# Fitting a minibinder to an aromatic patch with charged edges

How can one small protein cover a cluster of phenylalanines while also satisfying the arginines, glutamates and exposed backbone nearby? Nonpolar rings favor close packing away from water, whereas polar groups need partners when buried. This site, on a pyridoxamine 5'-phosphate oxidase N-terminal domain-containing protein from Cellvibrionales, poses both problems.

Target sequence: MNDKVENYDDVTMYGLSNQKMEKLLLEQNELTFIWANKQGHPLGVTMSYIWRNGRIWCTATEQRARMKALARDPRCSVVISSAGVDAEISQSITFKGTANLHKDQETKDWFYPDFARHANSPAPTPEAFVEFLDTPMRIIIEVVPEKTISFDGGVMQNATTEALSAD

Starting binder, 74 residues: SDDEEALPFLKFVMQDFDAPNEESTKEYAKEAMAFLHKYGYKNLTAYMNILAAEFKDEEIKEEFIKEVSEALGL

This is the structural model for those sequences.
Amino acid sequence: MNDKVENYDDVTMYGLSNQKMEKLLLEQNELTFIWANKQGHPLGVTMSYIWRNGRIWCTATEQRARMKALARDPRCSVVISSAGVDAEISQSITFKGTANLHKDQETKDWFYPDFARHANSPAPTPEAFVEFLDTPMRIIIEVVPEKTISFDGGVMQNATTEALSAD
Amino acid sequence: SDDEEALPFLKFVMQDFDAPNEESTKEYAKEAMAFLHKYGYKNLTAYMNILAAEFKDEEIKEEFIKEVSEALGL
Repeated sequence: MNDKVENYDDVTMYGLSNQKMEKLLLEQNELTFIWANKQGHPLGVTMSYIWRNGRIWCTATEQRARMKALARDPRCSVVISSAGVDAEISQSITFKGTANLHKDQETKDWFYPDFARHANSPAPTPEAFVEFLDTPMRIIIEVVPEKTISFDGGVMQNATTEALSAD
Repeated sequence: SDDEEALPFLKFVMQDFDAPNEESTKEYAKEAMAFLHKYGYKNLTAYMNILAAEFKDEEIKEEFIKEVSEALGL
């Protein structure tokens, strides 16, 4: 239905189908966000996110070290895995991409309600969480995927089982 | 319990503690404490101490504890 999956590049034989990729992106609530500091060393933190219109959307306050790094060099990666999702088989998605940083009210008006509902809001109500998020120092991060790497443990497992049954 | 409901919120807040200096992190943590107080969480001293443990600068840690305790009556 929504064809935003056209930005997914699967570089492995055991990659996720577009349907499985979309399912994982919508079911998971957290990702590993990876950026490079000014020395070029990769750093990562866990962030809550929402998947919307073929983009990853997350937020942090402007004083965080990652914000200065992204303003200097917007390249980043995110990893979404099946850890903590009710799935028996390991799956993962890595997006290599670039970050756009937003502070405008138009973006905030749709992001805060969506984020509070879809990111498994940690507050008593989505409205309470929006109140906490909505401060002048808050930045909304849009990750634009440019390359996709994914892994479907189920496909690999089936291929292994078939290979072992032959001969 | 009621207070276990604060843990996801504290997790969200602490994921954002990678500031170049801890003064801005103190102000953010104070906003988090004010939120917990406003919405009726009961173990505020425990949550304050959990957030305080993330500060490496002892002067900033002491200021955080004092300012929150005074603001919230702890």

All structures and binding effects here are inferred by computation, not observed. The binder initially meets the target through its first two helices and the loop between them. Each variant is made from, and compared with, the best design so far, called the template. Replacements are always in the binder.

## E31Y

E31, in helix 2, only grazes target F132 and T135. Does E31Y leave predicted binding better or worse?

Result: Better. Y31 packs against both residues and hydrogen-bonds to the backbone of target E131 and F132. Tyrosine probably suits this spot by offering a ring for packing and a hydroxyl for the backbone. This variant becomes the template.

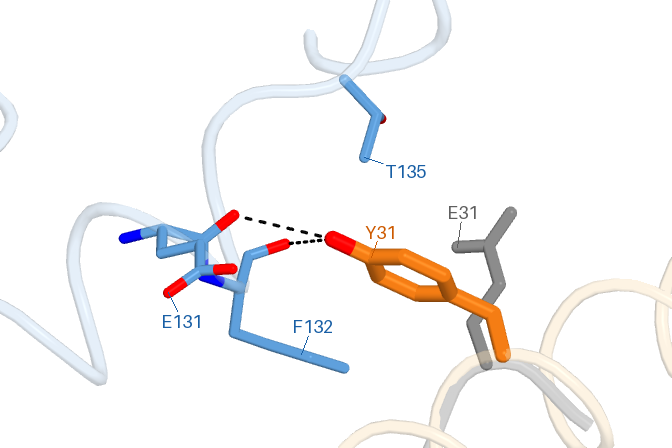
E31Y beside target E131, F132 and T135, with the old side chain gray, the new one orange and target residues blue. Dashes in these pictures mark polar contacts in a single prediction; only those that persist from model to model count as bonds in the text.

## Y31G + Y39H

Y31 holds the contacts just described, while Y39, further along helix 2, packs against target P124 and A128 and hydrogen-bonds to E131. Is Y31G + Y39H predicted to help, hurt or be neutral?

Result: It hurts badly. G31 hardly reaches target F132, and H39 keeps A128 and E131 but loses P124. Lost packing, lost hydrogen bonds and glycine's poor fit in helices could all contribute.

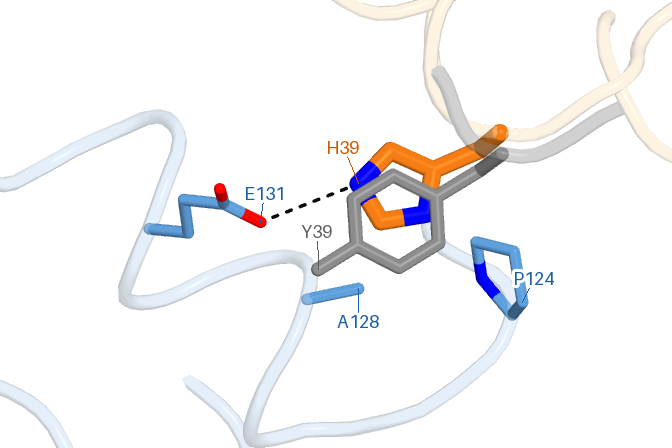
Y39H with target P124, A128 and E131.

## F17Y

F17, in the loop, only brushes target R64. Does F17Y weaken or strengthen the modelled grip?

Result: It weakens it greatly. Y17 packs against target V45, and the pose shifts. Binder D16 gains a salt bridge to target R64 but loses its A60 packing and its hydrogen bonds to the T61 and R64 backbone. The added hydroxyl may disturb how the loop sits.

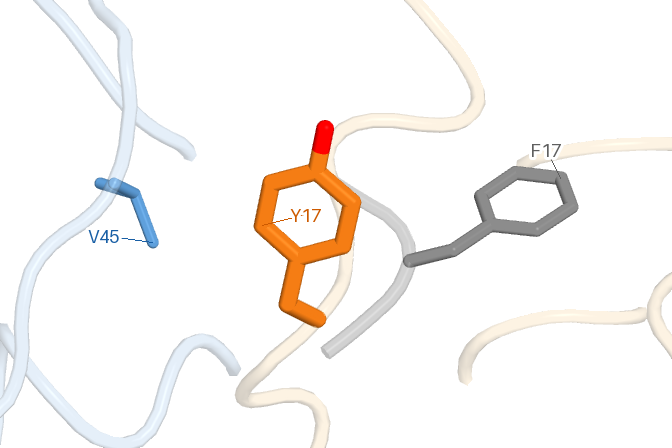
F17Y near target V45, with the old binder laid onto the new pose.

## Y31F

Y31 packs against target F132 and T135 and bonds to the backbone of E131 and F132. Would the Y31F variant be expected to outcompete the template?

Result: No, it would plausibly lose by a wide margin. F31 keeps the packing but cannot make the hydrogen bonds. Since only the hydroxyl is removed, those bonds appear central to tyrosine's advantage.

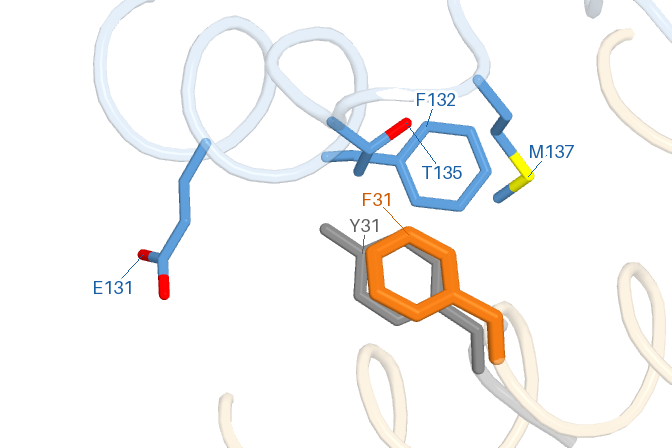
Y31F with target E131, F132, T135 and M137.

## K11F + F17V

K11, in helix 1, forms a salt bridge with target E30, and F17 lightly touches R64. Is K11F + F17V predicted to be favorable or unfavorable?

Result: Strongly unfavorable. F11 finds no lasting contact, and V17 packs against target V45. Despite new hydrogen bonds elsewhere, binder P8 leaves target P122, and binder F12 leaves target F115 and L133. The missing charge pair, the altered loop or both may unseat helix 1.

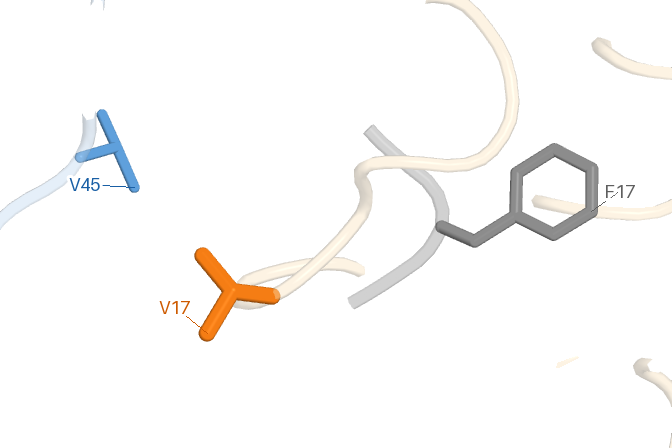
F17V near target V45, with the old binder superposed on the new pose.

## F17A + Y31E

F17 grazes target R64, while Y31 both packs and hydrogen-bonds at F132. Is modelled binding better or worse with F17A + Y31E?

Result: Much worse. A17 still grazes target R64, but E31 only skims F132, T135 and M137, without the backbone bonds. Binder D16 also loses its hold on target A60 and the T61 backbone. Undoing the tyrosine probably explains part of the loss, though the loop replacement may contribute too.

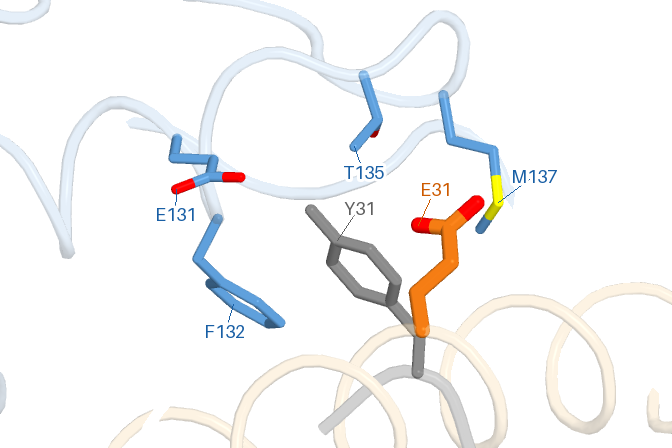
Y31E with target E131, F132, T135 and M137.

## D16E + E54K

D16, at the end of helix 1, packs against target A60 and R64, hydrogen-bonds to T61 and R64, and forms a salt bridge with R66. E54, in helix 3, has no stable target contact. How does D16E + E54K rate in the prediction: helpful, harmful or neutral?

Result: Helpful. E16 retains the A60 packing and the hydrogen bonds, while its salt bridge moves to target R138. The longer side chain may place the charge better. K54 remains off the interface, although an indirect effect cannot be excluded. Both replacements enter the template.

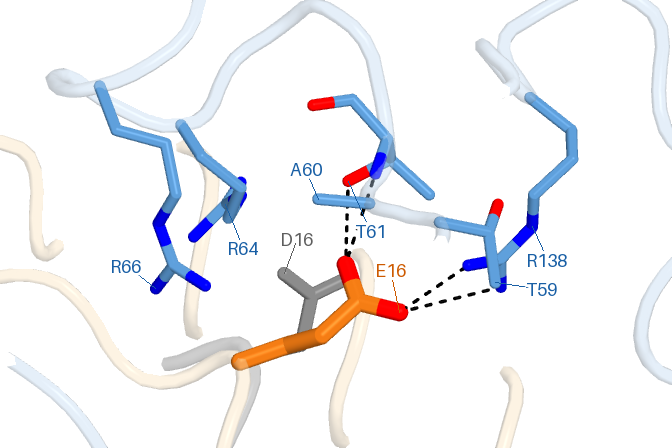
D16E among target A60, T61, R64, R66 and R138.

## F9D + K11I

In helix 1, F9 packs against target P122 and F132, and K11 pairs with E30. Does F9D + K11I loosen or tighten the predicted grip?

Result: It loosens it severely. No reliable pose emerges, so new contacts cannot be assigned. Putting a charge against a nonpolar patch while removing a salt bridge is a plausible cause.

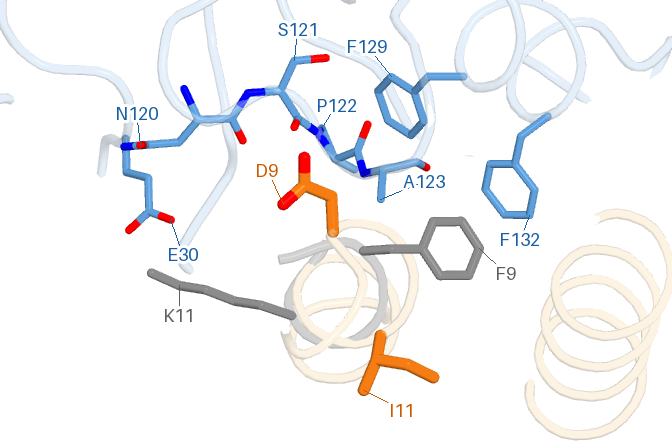
F9D + K11I laid onto the earlier design's pose, near target E30, P122 and F132.

## E16Y + T25W

E16 links target A60, T61, R64 and R138, while T25, in helix 2, hydrogen-bonds to R64. Would E16Y + T25W be expected to beat the template for the target?

Result: No, it would plausibly fall far behind. Its position on the target is too uncertain to describe. Tyrosine cannot replace the salt bridge, and either large ring might crowd this polar region.

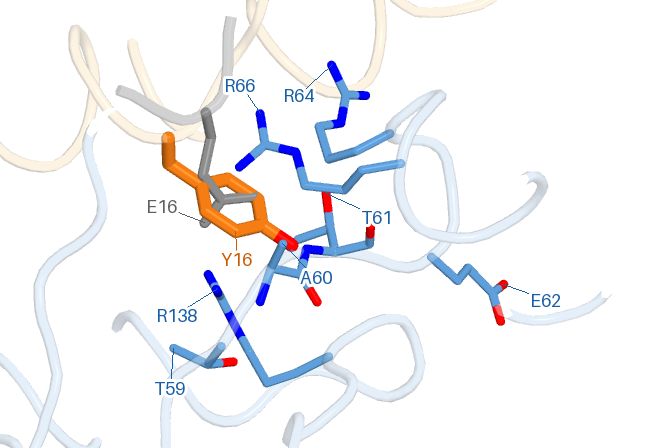
E16Y placed on the earlier design's pose, among target T61, R64, R66 and R138.

## F17A

In the current template, F17 makes only slight contact with target R66. Is F17A alone favorable or unfavorable for computed binding?

Result: Very unfavorable. A17 hardly touches target V45, while binder Q15, E16 and S24 lose contacts with target R66, T61 and Q63, respectively. F17's own target contact does not explain so large an effect. Its ring may instead brace the binder's loop and position the neighboring residues.

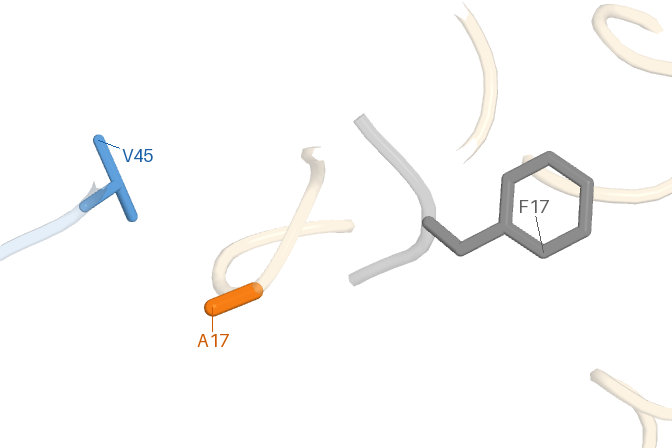
F17A near target V45, with the old binder overlaid on the new pose.

## F9Q

F9 rests against target P122 and F132. Does F9Q make predicted binding better or worse?

Result: Far worse, with no dependable pose. Glutamine is uncharged and suits helices, so the loss suggests that this position needs a nonpolar surface against the target's proline and phenylalanine rings.

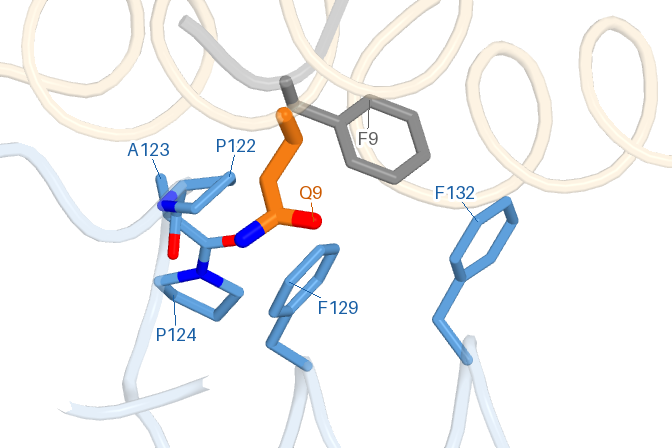
F9Q laid onto the earlier design's pose, beside target P122, F129 and F132.

## F12W + N21K

F12, in helix 1, nestles among target F115, F129, F132 and L133. N21, in the loop, hydrogen-bonds to the backbone of target Q63. Should F12W + N21K help, hurt or be neutral, according to the model?

Result: It hurts. W12 keeps its neighbors, adds target T59 and P122, and hydrogen-bonds to S48. However, K21 has no lasting contact, and binder E16, D18 and S24 each lose a hydrogen bond. These polar losses may outweigh the extra packing, but neither replacement can be blamed alone.

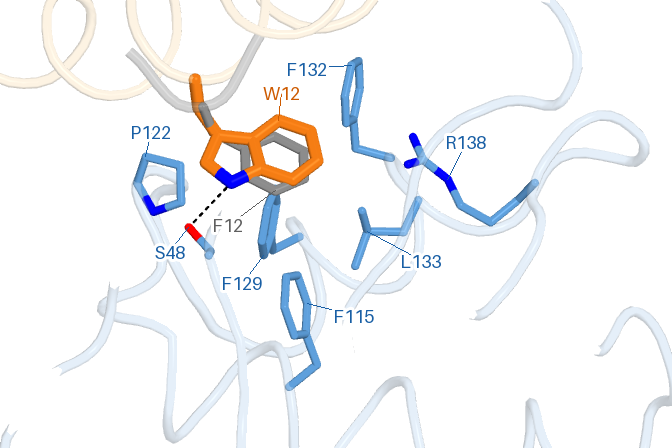
F12W among target S48, F115, P122, F129, F132 and L133.

## D2E + Y39W

D2, at the start of helix 1, makes no persistent target contact. Y39 packs against target P124 and A128 and hydrogen-bonds to E131. Does D2E + Y39W weaken or strengthen the computed grip?

Result: It strengthens it. W39 gives up the hydrogen bond but covers target A123, P124, A128 and F132, while E2 stays clear of the target. The broader ring on this nonpolar surface is the likelier cause, though it is not tested alone. Both replacements are carried forward.

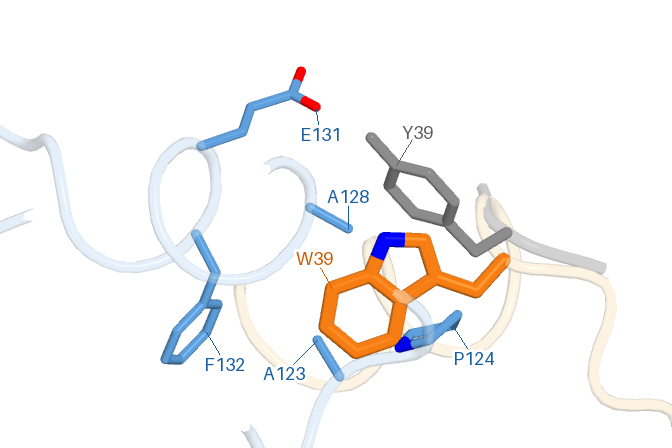
Y39W with target A123, P124, A128, E131 and F132.

## F17E + T25Y

F17 brushes target R64 and R66, and T25 hydrogen-bonds to R64. Is F17E + T25Y predicted to outcompete the template?

Result: No, it would plausibly lose heavily. E17 only grazes target V45 and the two arginines, and Y25 holds no contact. Binder D18 gains a salt bridge to target R64, but binder E16 loses target A60 and the T61 backbone. This again fits a structural role for F17, although the lost T25 bond may also matter.

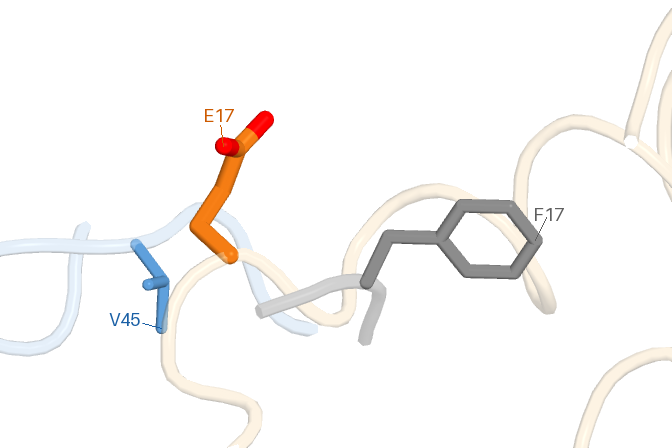
F17E near target V45, with the old binder laid over the new pose.

## E16D + W39Y

E16 bonds to target T61 and R64 and pairs with R138, while W39 spans A123, P124, A128 and F132. Is E16D + W39Y favorable or unfavorable for predicted binding?

Result: Unfavorable. D16 returns to a salt bridge with target R66, and Y39 regains the E131 hydrogen bond but leaves A123 and F132. Because binder E2 and K54 remain, the decline suggests that E16, W39 or both contribute to the earlier gains.

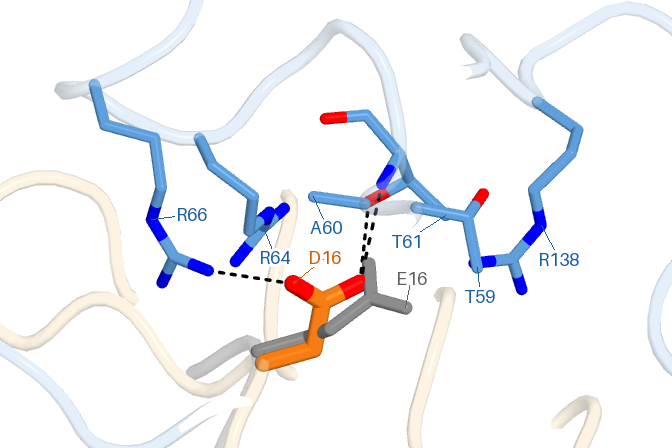
E16D among target A60, T61, R64, R66 and R138.

## F9W + S24D

F9 lies against target P122 and F132. S24, in helix 2, packs against target Q63 and hydrogen-bonds to R64. Is binding expected to be better or worse with F9W + S24D?

Result: Much worse. W9 adds target F129, but binder P8 loses target P122 and binder F12 loses target F132. D24 keeps the Q63 contact without bonding to R64. The larger ring may displace its neighbors, though its effect cannot be separated from that of D24.

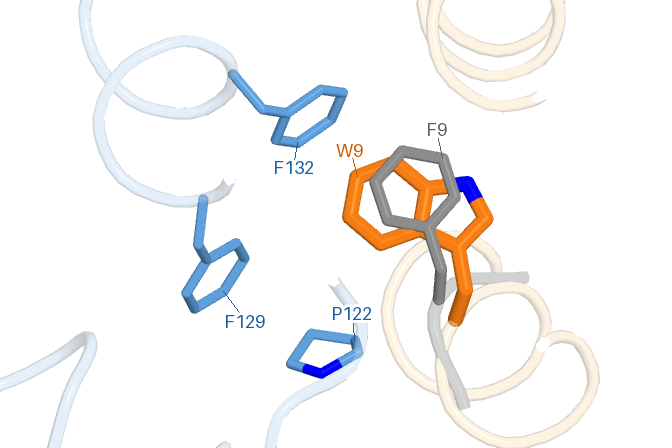
F9W with target P122, F129 and F132.

## Q15N

Q15, in helix 1, packs against target T46 and uses its backbone to hydrogen-bond to R66. Does the prediction rate Q15N as helpful, harmful or neutral?

Result: About neutral. N15 preserves both contacts, while the backbone of binder E16 switches from target R64 to R66. A bond made through the backbone probably tolerates the shorter side chain. The template keeps Q15.

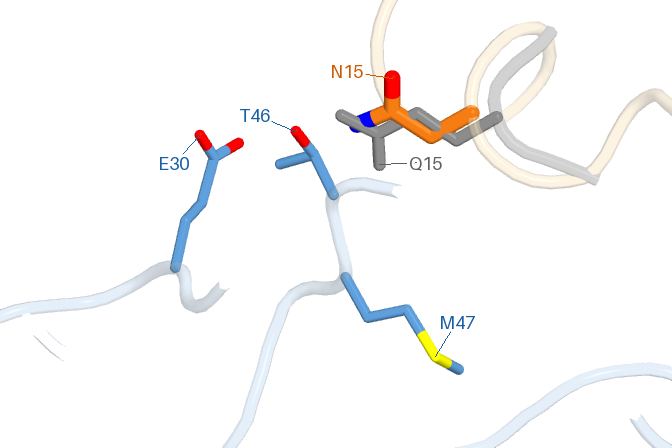
Q15N with target E30, T46 and M47.

## The resulting design

The best design combines D2E + D16E + E31Y + Y39W + E54K. It is predicted to bind far better than the starting binder, with a confidently modelled interface.

Final sequence: SEDEEALPFLKFVMQEFDAPNEESTKEYAKYAMAFLHKWGYKNLTAYMNILAAKFKDEEIKEEFIKEVSEALGL

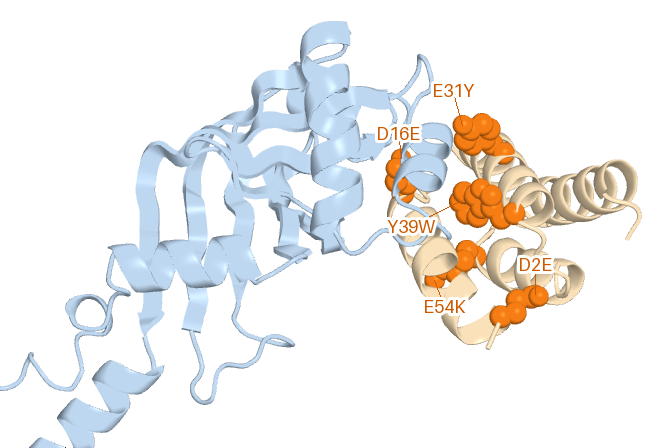
The final complex, with the target pale blue, the binder pale orange and side chains that differ from the start as orange spheres.

## What does this target want from a binder?

The predictions favor aromatic cover around target F132. Binder F9 and F12 supply it from helix 1, and Y28, F35 and W39 from helix 2. Position 31 favors tyrosine, whose hydroxyl reaches the target backbone.

On the polar side, they favor glutamate at binder position 16, bonded to target T61 and paired with R138. In the best design, binder D18, S24 and T25 engage the target's Q63 to A65 stretch, while binder K11 and K38 pair with target E30 and E131. Position 15 accepts either glutamine or asparagine.

The predictions argue against a polar side chain at position 9, removing the hydroxyl at 31, or replacing F17 just because it makes little target contact. Extra bulk also calls for caution, since variants that gain contacts at one position can lose them at several others.